Mutations in a nanobody designed against a HicB family antitoxin

The target was a type II toxin-antitoxin system HicB family antitoxin from Leptolyngbyaceae, possibly a single domain of the protein.

Target sequence: MTDTNYLPTSIRLAHRGYEASAVVDPTDGYLQGMVEGLEQDLLSFDGDDIAELAANFKTAVDEYLEDCAERGVEAEKPKISAPA

Starting nanobody (VHH), numbered sequentially along the chain: QVQLQESGGGLVQAGGSLRLSCAASGSLDSLEAIGWYRQAPGKQRELVAHSLSDGSLNYADSVKGRFTISRDNAKNTVYLQMNSLKPEDTAVYYCNALLRYTRYHLREYWGQGTQVTVSS

Predicted complex (target, then binder):
């Protein structure tokens, strides 16, 4: 049994060229975010409030870029040509 | 970097069996999920079966009881045993792996696919 009625938010996060949006789970109030514009890499994070969500977003991007560098692979660039 | 190569597809009569293999090159140390999808002409790609990192197995309703997914971790290979094949199982079968690189980072890999054709 699942309830998937996540609510949209106006939260927009940006860090080092990556952007993310977030939704809220009305069942428990938890925030969930995902980095936008990537096709193969999936970067997701969460938090109990906006401050924690934003901190986890920054950590997710920082660790992603460091891991790519350590493995010698090029980090995926977001598809950022979304029209307004 | 991971590459997936499927094999074992072919032409088989209805009621027959095939065993698909997906050999992975590169490290699967942080594998989150690995399994099989299929896409028939004119249809959307659908999950057939996958094995999760906790050991659980999931199957599409249409293949339960006929298909079995298994893994050989020493060979970096996942198998799909397909029994009691039906013409509606005809599709390109794709291997798919989902690896976790950080707490926040998963990456998806696809093979090129192998054709399975089940004749009536």
């Amino acid at each position: 049994m699942t309830d998937t009625n996540y609510l949209p938010t106006s939260i927009r996060l940006a860090h080092r060229g990556y952007e993310a949006s977030a939704v809220v789970d009305p069942t428990d109030g938890y925030l969930q975010g995902m980095v936008e514009g990537l096709e193969q890499d999936l970067l997701s994070f969460d938090g109990d409030d906006i401050a924690e969500l934003a901190a986890n977003f920054k950590t997710a991007v920082d660790e992603y870029l460091e891991d790519c560098a350590e493995r010698g692979v090029e980090a995926e660039k977001p598809k950022i040509s979304a029209p307004a | 970097q991971v590459q997936l190569q499927e094999s074992g597809g072919g032409l088989v009569q209805a009621g027959g069996s095939l065993r698909l293999s997906c050999a992975a090159s590169g490290s699967l140390d942080s594998l989150e999920a690995i399994g099989w999808y299929r896409q028939a002409p004119g249809k959307q790609r659908e999950l057939v079966a996958h094995s999760l990192s906790d050991g659980s197995l999931n199957y599409a309703d249409s293949v339960k009881g006929r298909f079995t997914i298994s893994r050989d971790n020493a060979k970096n290979t996942v198998y799909l045993q397909m029994n009691s094949l039906k013409p509606e199982d005809t599709a390109v079968y794709y291997c798919n792996a989902l690896l976790r690189y950080t707490r926040y980072h998963l990456r998806e890999y696809w093979g090129q696919g192998t054709q399975v054709t089940v004749s009536s």

All structures and outcomes described here are computed predictions, and none has been measured in the laboratory.

1. The mutation Y104->L, in the nanobody's CDR3, was predicted to impair binding severely relative to the starting design, which remained the parent sequence. Y104 had made a backbone hydrogen bond with target S44, lain against F45 of the same strand and helical residues N56, T59 and A60, and hydrogen-bonded to N56. The leucine design could not be placed reliably on the target. Leucine is hydrophobic but lacks the flat ring and hydroxyl that probably let tyrosine span strand and helix.

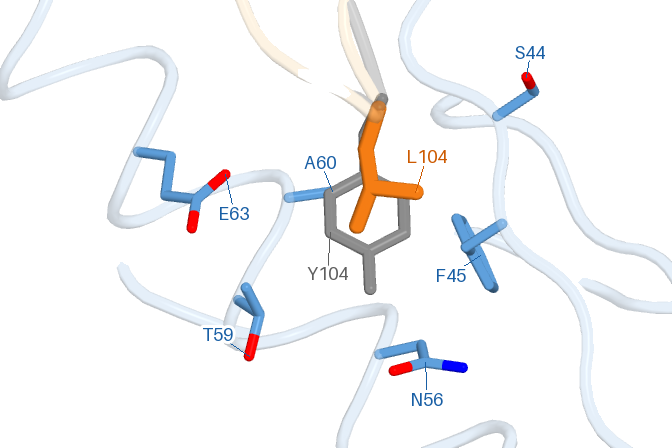
Y104->L is shown with the old side chain in gray, the new one in orange, and target residues S44, F45, N56, T59, A60 and E63 in blue. Dashes in these pictures mark polar contacts in a single prediction; only those that persist from model to model count as bonds in the text.

2. With Y104->P, computed binding went down sharply, and the mutation was discarded. No dependable model of the complex emerged. Proline removes the aromatic ring, restricts the backbone and has no amide hydrogen to donate, so it plausibly suited neither the surface around target F45 nor the backbone pairing with S44.

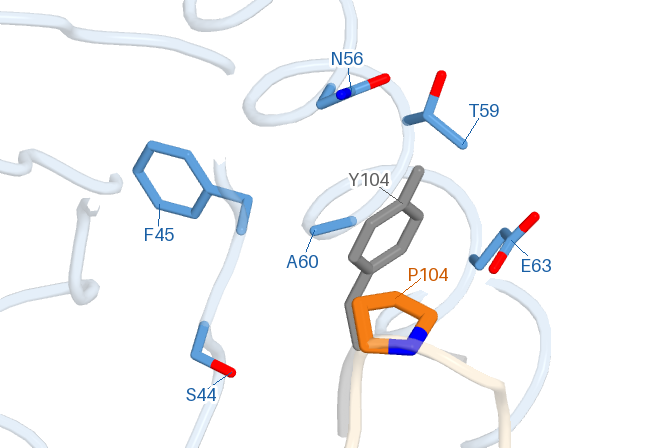
Y104->P is shown near target S44, F45, N56, T59, A60 and E63.

3. The Y104->V design underperformed the parent sequence by a wide margin in silico and was dropped. Its position on the target was also uncertain. Valine favors extended backbones but is too short to cover the surface tyrosine had occupied. Since leucine and valine can both form backbone hydrogen bonds, the shared loss of the tyrosine side chain was the simplest explanation for all three results.

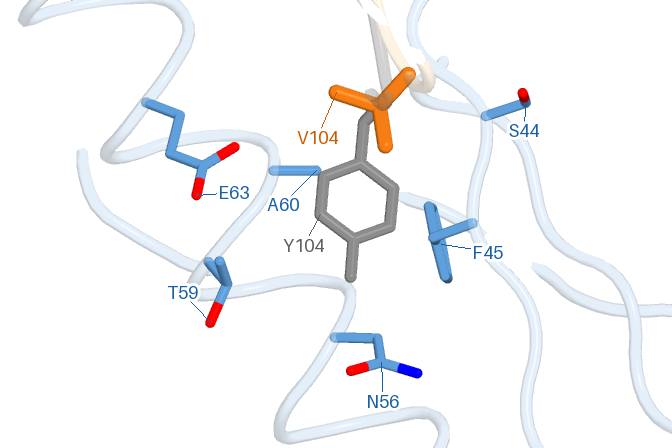
Y104->V is shown beside target S44, F45, N56, T59, A60 and E63.

4. R107->K, also in CDR3, left computed binding essentially unchanged and was not adopted. Arginine had touched target Q40 and D41, with a hydrogen bond to the former and a salt bridge to the latter. Lysine still lay against both but made neither polar interaction, while nanobody Q1 gained a contact with target V73. Arginine's polar interactions therefore seemed to offer little net benefit.

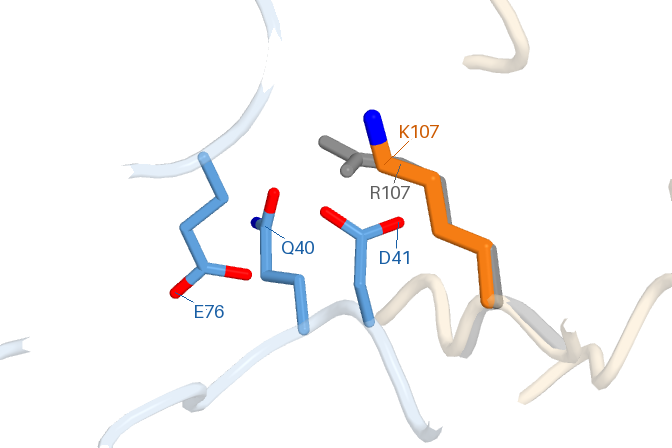
R107->K is shown with target Q40, D41 and E76.

5. Y101->R was predicted to improve binding, and this design became the parent sequence. The CDR3 tyrosine had rested against R71 on a target helix, whereas the new arginine placed a positive charge near that positively charged residue. Such a pairing is normally unfavorable, so the modelled contacts did not explain the gain. Attraction to the largely acidic target, including nearby D67, was one possibility.

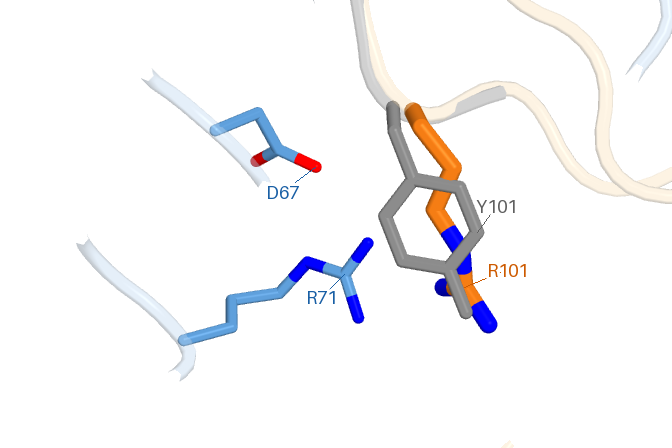
Y101->R is shown next to target D67 and R71.

6. The E108->Q design outperformed the parent sequence in silico and replaced it. Glutamate at this CDR3 position had made only a backbone hydrogen bond with target Q40. Glutamine kept it, added a hydrogen bond to the backbone of target E39, and settled against Q40 and L42, although nanobody L106 lost its packing with L42. A neutral amide able to donate hydrogen bonds probably suited this acidic loop better than another negative charge.

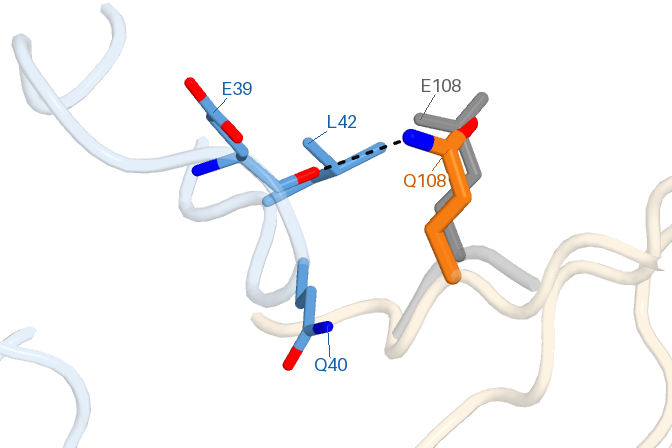
E108->Q is shown with target E39, Q40 and L42.

7. Computed binding went down with L106->N, so the parent sequence kept its leucine. Both residues made the same backbone hydrogen bond from CDR3 to target L42, leaving no change in contacts to account for the decline. Asparagine is more polar and less inclined to form a strand, which may have made it a poorer neighbor for the target's strand.

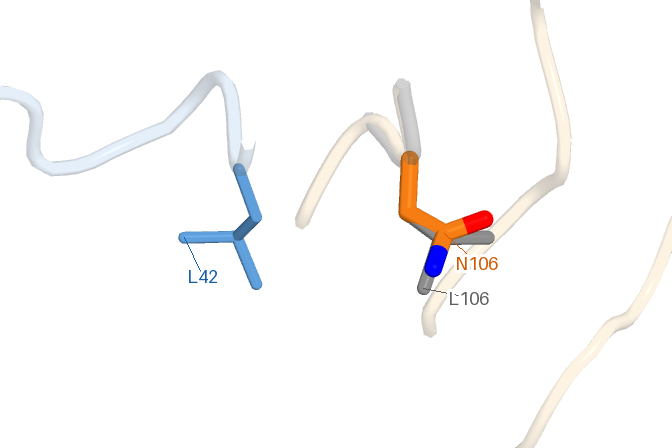
L106->N is shown alongside target L42.

8. L98->M, near the base of CDR3, made no appreciable difference to computed binding and was not carried forward. Leucine had only grazed target L42, while the longer, flexible methionine made fuller contact with it. The position tolerated this hydrophobic exchange, but the added packing brought no evident advantage.

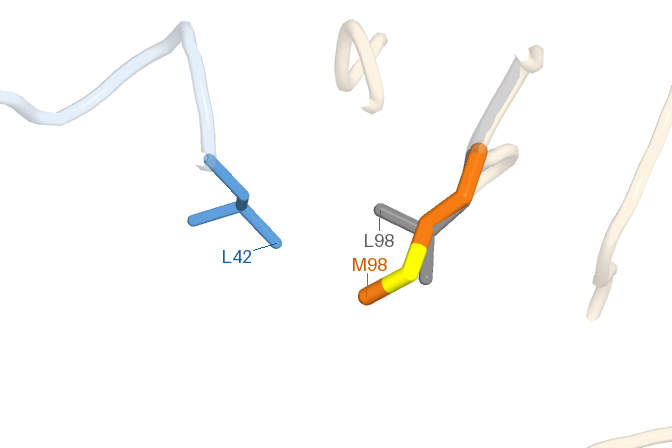
L98->M is shown near target L42.

9. The reversion R101->Y was predicted to diminish binding, and arginine was retained. Tyrosine again lay against target R71, removing the close approach of like charges. Nanobody L106 regained its packing with target L42, while nanobody T102 lost contact with target D67. These mixed changes gave no clear explanation, but the preference for arginine over tyrosine had persisted with Q108 present.

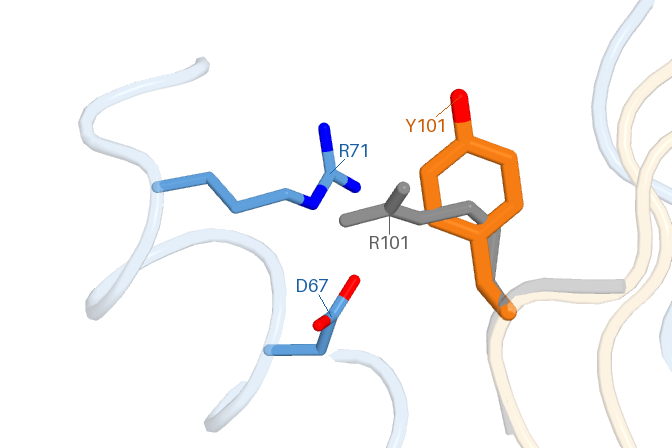
R101->Y is shown beside target D67 and R71.

10. The R101->I design performed about as well as the parent sequence in silico and did not displace it. Isoleucine made no persistent contact with the target, where arginine had sat near R71, and nanobody T102 again lost contact with target D67. A positive charge at position 101 was thus not essential in this background, and part of the earlier gain may have come from removing tyrosine.

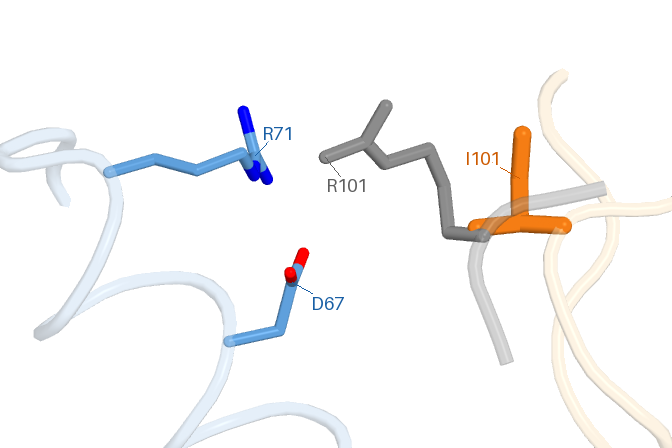
R101->I is shown with target D67 and R71.

11. L98->I was predicted to impair binding and was rejected. The marginal contact between leucine and target L42 disappeared. Elsewhere, nanobody L106 gained packing with L42, and T102 lost its contact with target D67. Isoleucine is the same size as leucine but branches at the beta carbon, so shape near the backbone, which methionine leaves unbranched, may have mattered.

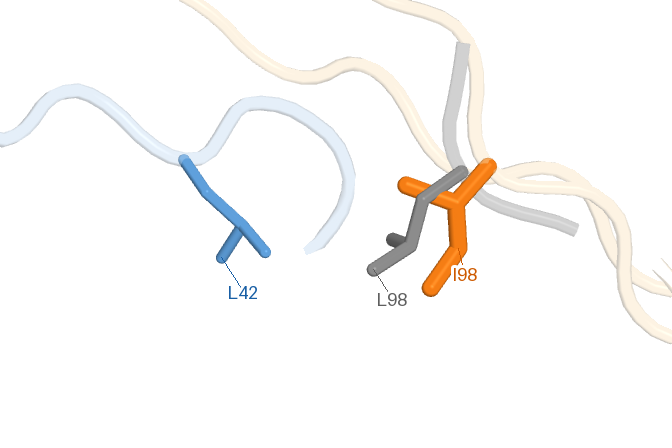
L98->I is shown next to target L42.

12. With N58->T, in CDR2, computed binding stayed about level, and the parent sequence was unchanged. Neither residue engaged the target consistently, in keeping with a neutral exchange of small polar side chains outside the interface. Nanobody T102 lost contact with target D67 here too, suggesting that this contact was easily disturbed and of little consequence.

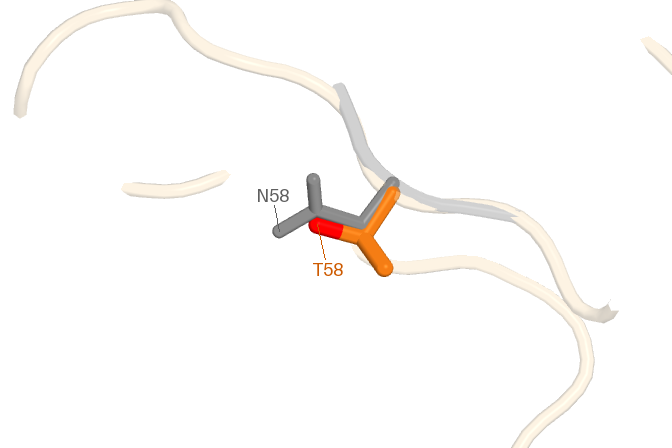
N58->T is shown with the old nanobody laid onto the new pose and no target residue close enough to be drawn.

13. R107->V was predicted to boost binding and was incorporated into the parent sequence. Valine kept contact with target Q40 but gave up arginine's hydrogen bond to it and all interaction with D41, including the salt bridge. Nanobody Y104 gained packing against target E63, while T102 lost contact with D67. As with lysine, the salt bridge proved dispensable. Valine's preference for strand conformations may have steadied the segment between nanobody L106 and Q108, both of which paired with the target backbone.

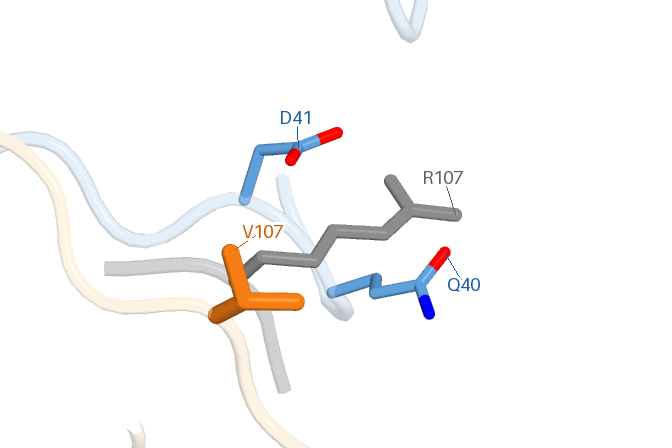
R107->V is shown with target Q40 and D41.

14. The H105->F design underperformed markedly in silico and was discarded. The CDR3 histidine had lain against target D41, L43 and Y64 and hydrogen-bonded to D41. Phenylalanine touched the same residues but could not supply that bond, and nanobody Y104 lost contact with target E63. The site probably required a polar ring to satisfy the aspartate, although phenylalanine's greater bulk may also have contributed.

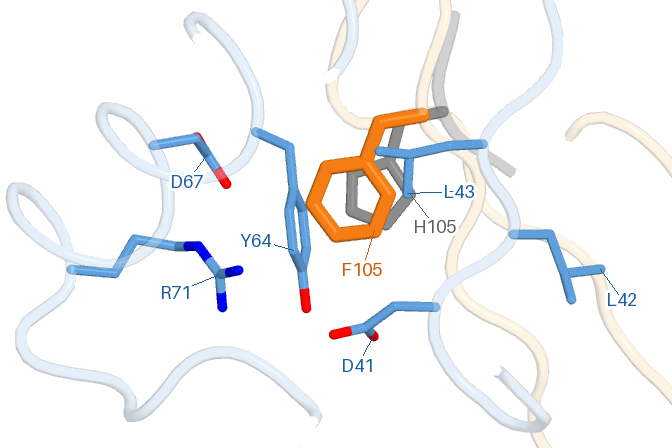
H105->F is shown among target D41, L42, L43, Y64, D67 and R71.

15. R101->Y, now made in the V107 background, again lowered computed binding and was not kept. In this parent sequence, R101 formed a salt bridge with target D67 and lay against R71 despite their like charges. Tyrosine merely rested against D67. Loss of the salt bridge plausibly contributed, though it could not be the whole explanation, since arginine had also been preferred in models without that bridge.

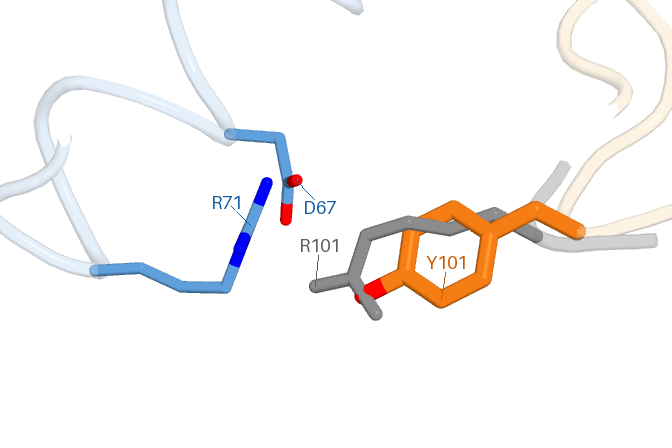
R101->Y in the V107 background is shown near target D67 and R71.

16. Computed binding went down with R101->E, and arginine stayed in place. Glutamate might have paired with target R71, but it formed no lasting contact. The salt bridge to target D67 was lost, as was the packing of nanobody Y104 against E63. Repulsion from the acidic helix face bearing E63 and D67 may have outweighed any attraction to R71.

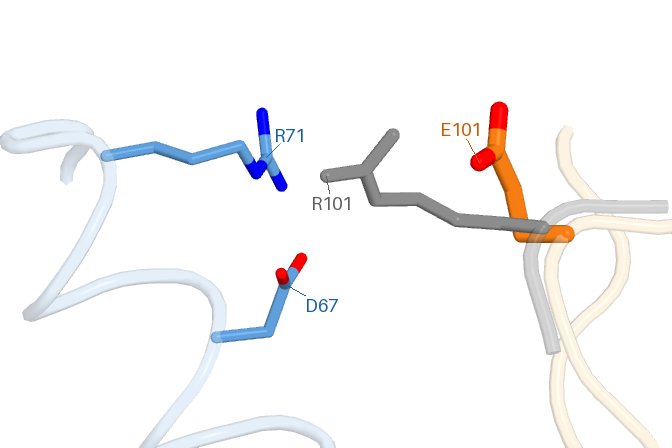
R101->E is shown beside target D67 and R71.

17. L98->V was predicted to diminish binding and was not adopted. The shorter valine lost leucine's faint contact with target L42, and nanobody Y104 no longer touched target E63. Both beta-branched replacements had now fared worse while methionine was neutral, suggesting that position 98 helped to support CDR3 or needed enough reach to approach L42.

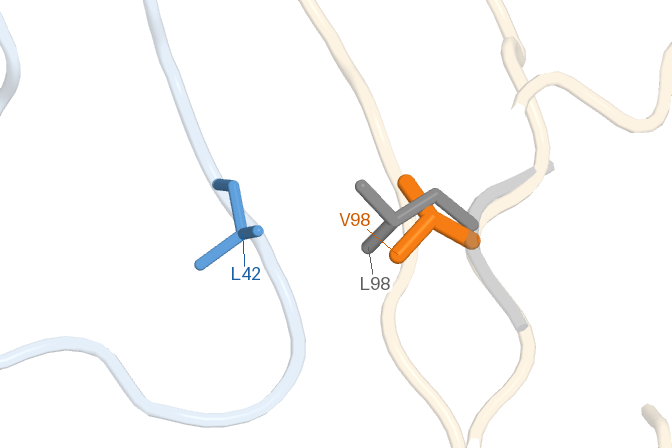
L98->V is shown with target L42.

The best design overall carried Y101->R, R107->V and E108->Q. It far outperformed the starting nanobody in silico, and its interface was modelled with confidence.

Final sequence: QVQLQESGGGLVQAGGSLRLSCAASGSLDSLEAIGWYRQAPGKQRELVAHSLSDGSLNYADSVKGRFTISRDNAKNTVYLQMNSLKPEDTAVYYCNALLRRTRYHLVQYWGQGTQVTVSS

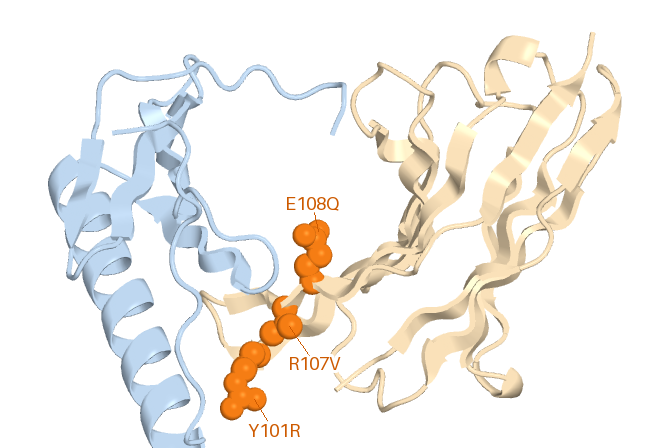
The final complex is shown with the target in pale blue, the nanobody in pale orange and the side chains that differ from the start as orange spheres.

Overall, the predictions favored a CDR3 running along the target's strand and adjoining loop, with backbone hydrogen bonds from nanobody positions 104, 106 and 108 to target S44, L42 and Q40. The most sensitive side chains were Y104, whose ring and hydroxyl suited the surface between target F45 and the helix around N56 and A60, and H105, whose polar ring met target L43 and Y64 while hydrogen-bonding to D41. Leucine, valine or proline at 104 and phenylalanine at 105 carried the largest predicted penalties.

Around this core, the models preferred leucine to asparagine at nanobody position 106, compact valine to a long basic residue at 107, and neutral glutamine to glutamate at 108, beside target E39. At position 101, near target D67 and R71, they favored arginine, tolerated isoleucine in the one background tested, and disfavored tyrosine and glutamate. Position 98 suited leucine or methionine rather than a beta-branched residue. The predictions thus argued for preserving the backbone pairing and the rings of Y104 and H105, avoiding acidic side chains at 101 and 108, and not assuming that every salt bridge is worth keeping.